Engineer: The target is a calcium-binding protein from Chloroflexota: MKSRNWTIGESVVVKPGVTDPDTGRDIGGWQGRISAILDEAEILTIRWDSLTLKSMPPALLAWSEEEGLSWSEMNLSTEEVESATARDTEDDVAAATAELESQTSWLYLGGEQGKRIQAIVNRAAGHNELAVFRTWHAYLEEHLVFPFAATVEEYQRGQVRQGARVTVLAITFLDETYGIIVAVKHKHGVNELPLCDLKATEADTETRQLVEDYAVWFANR

The starting nanobody, numbered sequentially along its chain, is: QVQLVESGGGSVQAGGSLRLSCAASGVTSRIKAMGWFRQAPGKQREFVAAIRVYGDRTYYADSVKGRFTITRDNAKNTMYLQMDSLKPEDTAVYYCNALARRSVTGSFGYWGQGTQVTVSS

Backbone model:
Amino acid sequence: MKSRNWTIGESVVVKPGVTDPDTGRDIGGWQGRISAILDEAEILTIRWDSLTLKSMPPALLAWSEEEGLSWSEMNLSTEEVESATARDTEDDVAAATAELESQTSWLYLGGEQGKRIQAIVNRAAGHNELAVFRTWHAYLEEHLVFPFAATVEEYQRGQVRQGARVTVLAITFLDETYGIIVAVKHKHGVNELPLCDLKATEADTETRQLVEDYAVWFANR
Amino acid sequence: QVQLVESGGGSVQAGGSLRLSCAASGVTSRIKAMGWFRQAPGKQREFVAAIRVYGDRTYYADSVKGRFTITRDNAKNTMYLQMDSLKPEDTAVYYCNALARRSVTGSFGYWGQGTQVTVSS
């Protein structure tokens, strides 16, 4: 160890010309605070400040979430950074981080499903569960094509058993515990079941996909 | 994403030598540095040695300088720790570590399973 005395919480900026080998981007000018020091190897962990977080490319955020890698911090060598005057507060970082988390929290599922779920969730006016449920409700009302066939994938009380084939007629209401409730036609009449317990079968591709996407979101909320 | 497999641990008399290996596989282009940590019974894990993937920079804890040598074979993505003049206080589980530019969320890099080194007096 031969470098300067670095301290936890100190603000640093990445020197011009430093590239991120994962993306090939020049990350010069990225700024954050030291959150960890491996002094013996001259390596710092930098937690990005709010301005850097707000400027991150959406593609980088999506890739990071899909790969299970952090977008909020990075390991850099001490020669890759220099001291800088802080340009925000820890509260600013927390707020920016929370916003990015809400915008990316479903991308870890990967593939097109993760992206579709994230896009729907991002329509919500707020980040609370009720706002997201209302968003799903509006989206499903607009895009599901009724009627459609489905099978009951989860145990149910009453006449409609697991494995039963039903016809989904309409969304009836939003329940705070069971989510989207649908009216279904079964040989014993019309019943109400949670949509998250159904798998669409003889339906167009978009309806089958959307019912599955909702069930995945519901199960992992 | 990156898997690390250690080998070369074992038992040796004081003054003897051992060579540890750590083979990296997976998305190894992300690795910025590799190193060794050790943990003796009842103690905290401590840094031993590190090597950067690019360049010849190596780093050693004061307790092992002059006795241990870390090297890397870039073509094989394998890191080696040559341990000479071993002392009983070197007895520990030795862990391979790889630091990438971006770590797995909630983790300090990638870790191997550990290999036991025992030095008898």

Analyst: All structures and binding changes here are computed predictions, not experimental observations.

Engineer: What happens with R52K in CDR2 and S103R in CDR3?

Analyst: The candidate is predicted to bind more weakly, with no reliable pose. In the incumbent, Arg52 forms a salt bridge with target Glu79 and hydrogen-bonds to the target's Glu42 backbone, while Ser103 bonds to target Ser70 and Asn75. Lysine may not bridge both sites, and arginine may crowd serine's place.

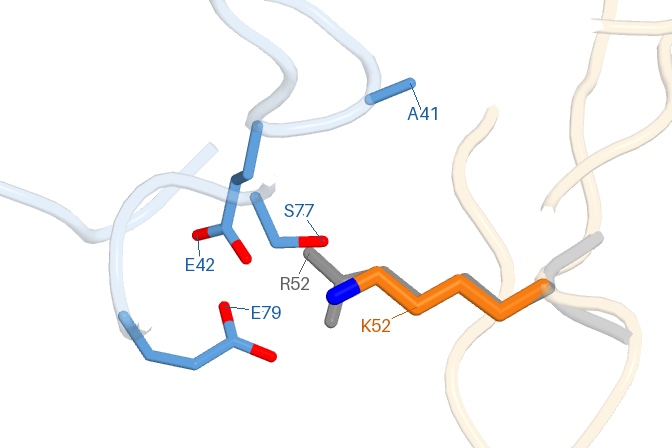
R52K overlaid on the earlier pose near target Glu42 and Glu79, with the old side chain gray, the new orange and target residues blue. The close-ups each come from a single predicted structure, whose polar contacts are dashed; the text counts only contacts that most of the models share.

Engineer: And L99Y with R102K, both in CDR3?

Analyst: That is a predicted loss, without a dependable pose. Leu99 rests against target Ile43, and Arg102 pairs with target Asp20 and Asp22 while lying against Trp63. Tyrosine adds bulk and lysine lacks arginine's flat, branched tip; either could be responsible.

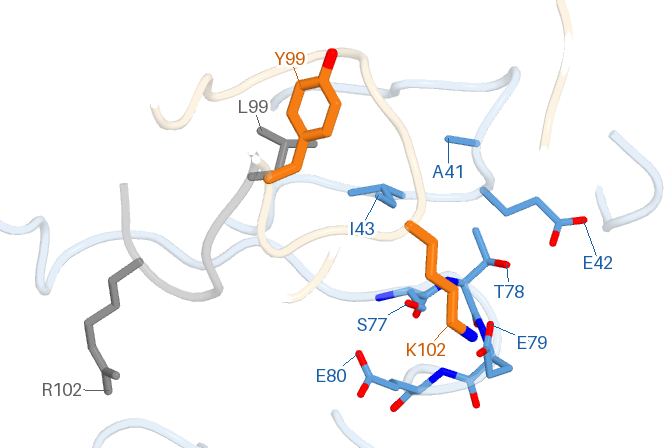
L99Y and R102K overlaid on the earlier pose, with target Glu42, Ile43 and Ser77.

Engineer: What if R102K accompanies R101M?

Analyst: Weaker binding is predicted, and the placement is uncertain. Arg101 touches target Pro21 and Met74, hydrogen-bonds to the target backbone at Thr19 and Asn75, and pairs with Glu80. Methionine could preserve packing but not that salt bridge, though its effect is inseparable from R102K's.

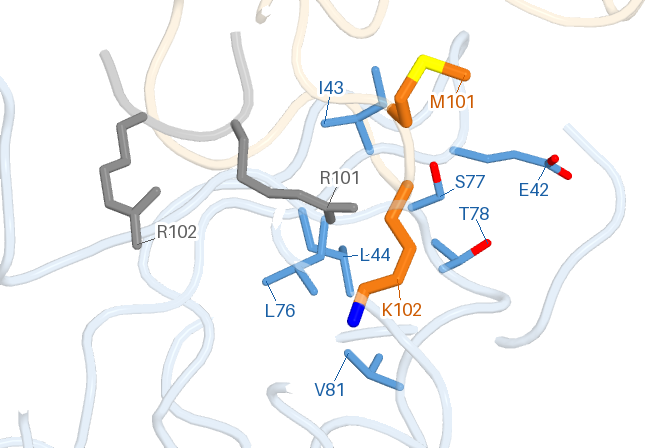
R101M and R102K overlaid on the earlier pose, with target Ile43, Leu76 and Ser77.

Engineer: How about R30S in CDR1 with R101S?

Analyst: The pair gives a predicted loss and no trustworthy pose. Arg30 forms a salt bridge with target Asp22 and leans on target Trp63. Removing it along with Arg101 takes two positive charges from an acidic interface, but the pair cannot show which matters.

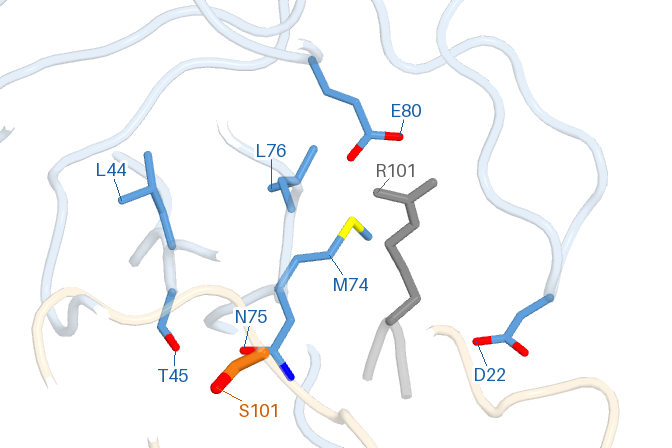
R101S overlaid on the earlier pose near target Met74, Asn75 and Glu80.

Engineer: What do R30I and R52Y do?

Analyst: This candidate is expected to bind more weakly and finds no convincing pose. Neither replacement can reproduce the arginines' salt bridges to target Asp22 and Glu79, a possible explanation. The starting design remains the incumbent.

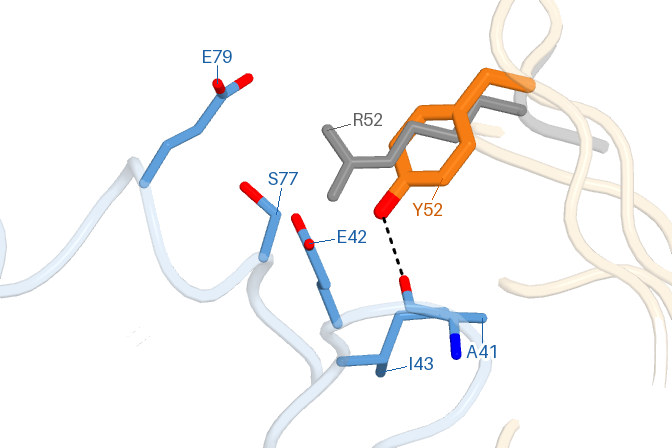
R52Y near target Ala41, Glu42 and Glu79.

Engineer: What about L99I and Y110I in CDR3?

Analyst: They bring a large predicted gain, and both enter the incumbent. Ile99 packs against target Leu38 and Asn75, where leucine met Ile43, so branching nearer the backbone may fit better. Tyr110 only grazed target Leu69, and Ile110 makes no lasting contact, but either substitution could contribute.

CDR1 also rearranges. Ser29 and the Arg30 backbone now hydrogen-bond to target Asp22, while Arg30 gives up its salt bridge and trades target Trp63 for Pro21.

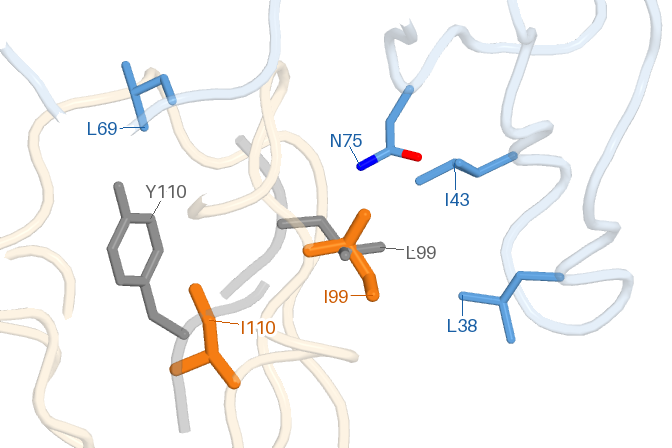
L99I and Y110I with target Leu38, Ile43, Leu69 and Asn75.

Engineer: How does S29H fare in CDR1?

Analyst: It is predicted to bind more weakly. Histidine keeps serine's hydrogen bond to target Asp22 but loses the contact with target Leu69. The binder's Arg30 and Arg101 also lose contacts with Asp22, and Arg101 drops a bond to target Asn75, suggesting that the ring disturbs its neighbors.

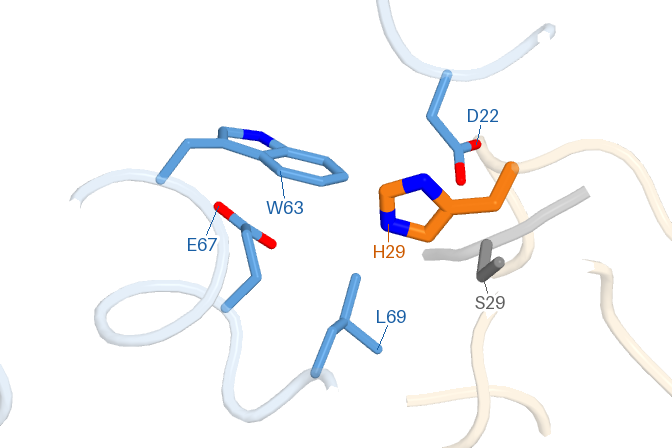
S29H near target Asp22, Trp63 and Leu69.

Engineer: And R101K alone?

Analyst: The predicted loss is large, leaving no reliable pose. The incumbent's Arg101 packs against target Pro21, Asp22 and Met74, bonds to the target's Asn75 backbone and pairs with Glu80. Lysine retains the charge, so arginine's reach and multiple hydrogen-bond donors probably matter too.

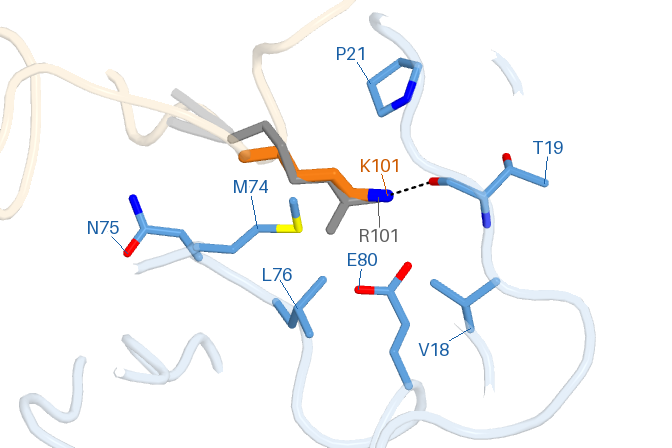
R101K among target Pro21, Met74, Asn75 and Glu80.

Engineer: What comes of T28I in CDR1 and F108Y in CDR3?

Analyst: This candidate is predicted to bind more tightly and becomes the incumbent. Thr28 only brushed target Trp63, Glu67 and Leu69, whereas Ile28 packs against Glu67, perhaps along its nonpolar stem. The binder's Lys32 also picks up target Ile43. Neither residue at binder position 108 makes a persistent contact, so its share is unexplained.

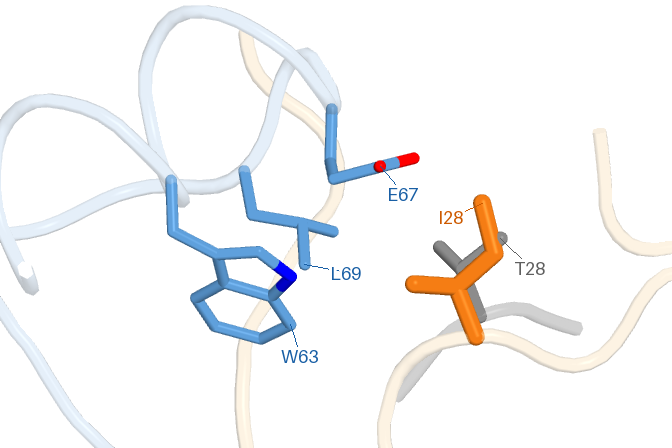
T28I beside target Trp63, Glu67 and Leu69.

Engineer: Suppose R30L is combined with I99T?

Analyst: Much weaker binding is predicted, with no settled pose. Arg30 touches target Pro21 and bonds through its backbone to Asp22, while Ile99 now contacts target Leu38, Ile43 and Asn75. Threonine may be too small and polar for that patch, or leucine may sit poorly beside the aspartate.

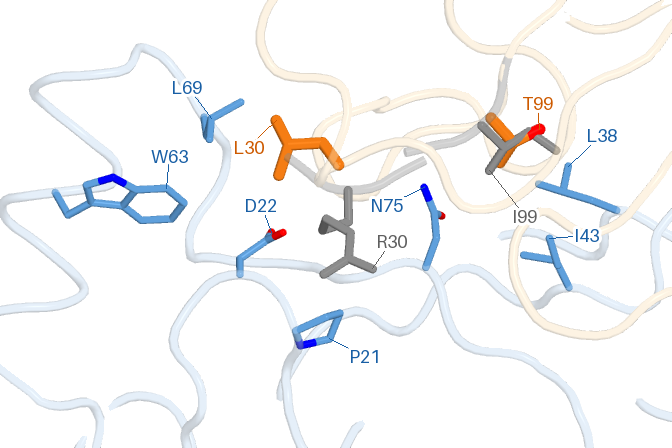
I99T and R30L overlaid on the earlier pose, with target Pro21, Asp22, Leu38 and Ile43.

Engineer: What about R52P and Y59M in CDR2?

Analyst: Together they give a large predicted loss and an unreliable pose. Arg52 bonds to the target backbone at Ala41 and Glu42 and pairs with Glu79. Tyr59 covers target Glu40 through Glu42 and hydrogen-bonds to Glu42. Neither new side chain donates such bonds, and proline may also distort the loop.

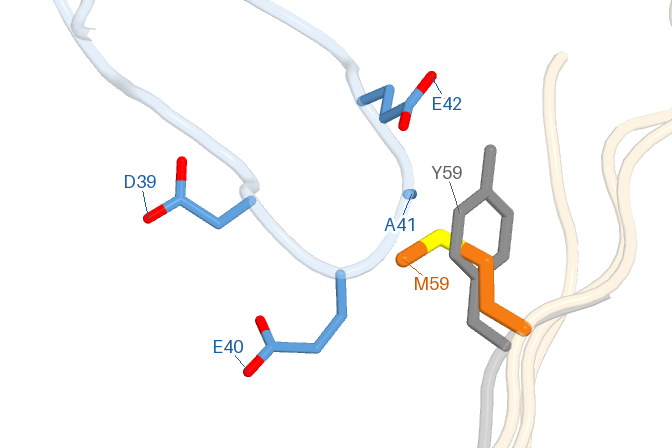
Y59M beside target Glu40, Ala41 and Glu42.

Engineer: How do K32Y in CDR1 and R102S compare?

Analyst: The candidate is predicted to bind far more weakly, without a credible pose. Lys32 lies against target Ile43, Asn75 and Leu76, bonds to Ser77 and pairs with Glu80. Arg102 engages target Asp20, Asp22, Trp63 and Leu69. Both substitutions remove charge and change the fit, so either may contribute.

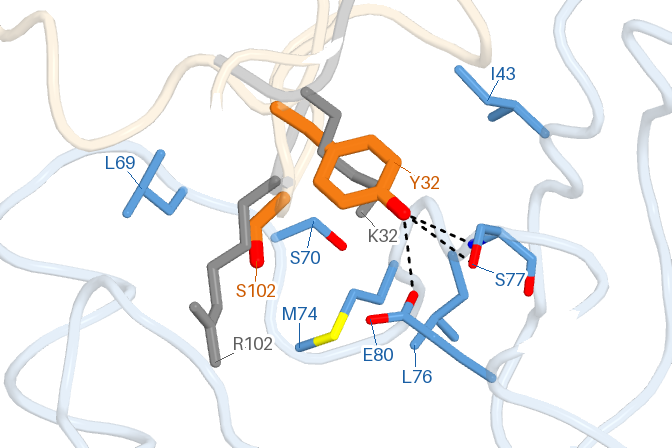
K32Y and R102S with target Leu69, Leu76, Ser77 and Glu80.

Engineer: And R102G with T105F in CDR3?

Analyst: A large loss is predicted, and no pose is dependable. Glycine cannot supply Arg102's salt bridges or packing. Thr105 hydrogen-bonds to the target's Gly68 backbone through both main chain and hydroxyl; phenylalanine lacks that hydroxyl and may crowd the loop.

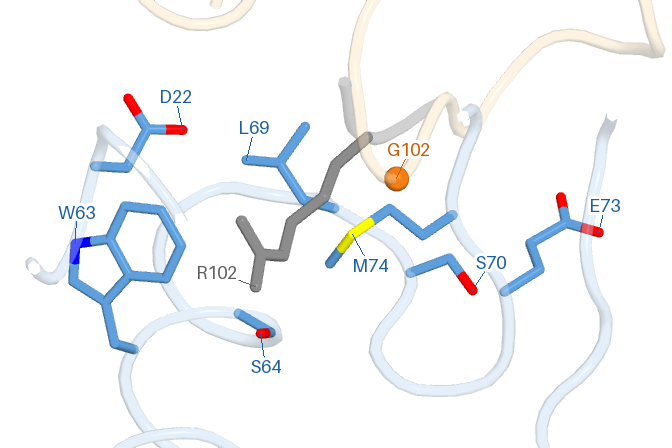
R102G near target Asp22, Trp63 and Leu69.

Engineer: What does R30S do alone?

Analyst: It yields a predicted gain and is carried forward. Ser30 keeps arginine's contact with target Pro21 and backbone bond to Asp22, and adds a side-chain hydrogen bond to Asp22. Arg30 had already lost its salt bridge, so a short hydroxyl plausibly serves better. The binder's Ser103 gains a bond to target Glu73, although Ser29, Lys32 and Arg101 each shed some packing. The earlier predicted loss with R30S may therefore reflect R101S, though the background also differed.

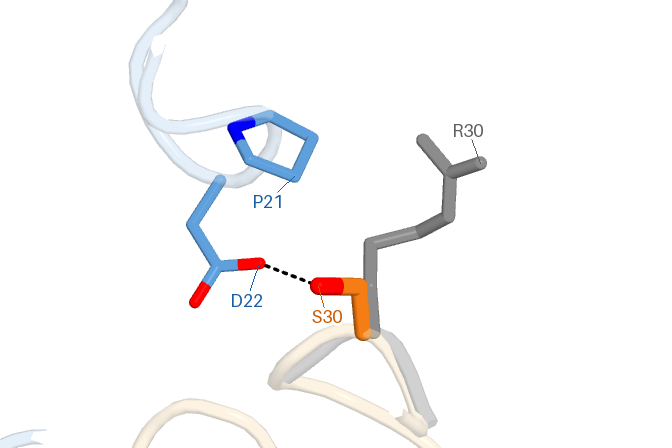
R30S beside target Pro21 and Asp22.

Engineer: Which design is best overall?

Analyst: The one carrying T28I, R30S, L99I, F108Y and Y110I, predicted to bind far more tightly than the start: QVQLVESGGGSVQAGGSLRLSCAASGVISSIKAMGWFRQAPGKQREFVAAIRVYGDRTYYADSVKGRFTITRDNAKNTMYLQMDSLKPEDTAVYYCNAIARRSVTGSYGIWGQGTQVTVSS

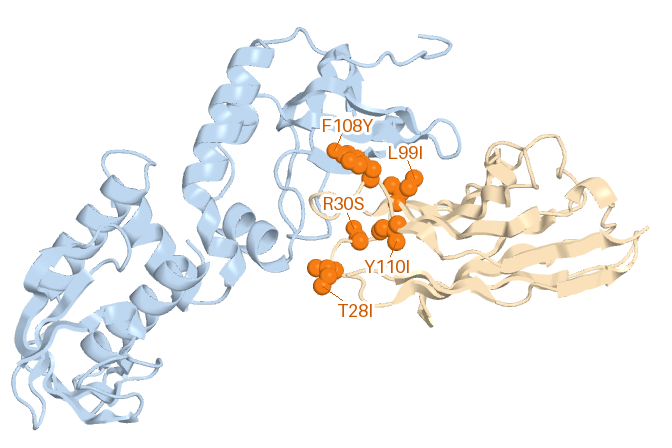
The final complex, with the target pale blue, the binder pale orange and the changed side chains as orange spheres.

Engineer: What does this target want from a binder?

Analyst: The predictions favor positive side chains facing its acids: Arg101 and Lys32 at target Glu80, Arg102 at Asp20 and Asp22, and Arg52 and Arg57 at Glu42 and Glu79. They favor serines at binder positions 29 and 30 beside target Asp22. Ile28 and Ile99 supply nonpolar packing, though each arrived with another substitution. Tyr59 covers the target's Glu40 to Glu42 stretch, and binder residues 100, 101, 103 and 105 provide backbone hydrogen bonds.

The clearest things to avoid are histidine at binder position 29 and lysine at 101. The predictions also discourage replacing Lys32, Arg52 or Arg102, although that evidence comes only from paired substitutions.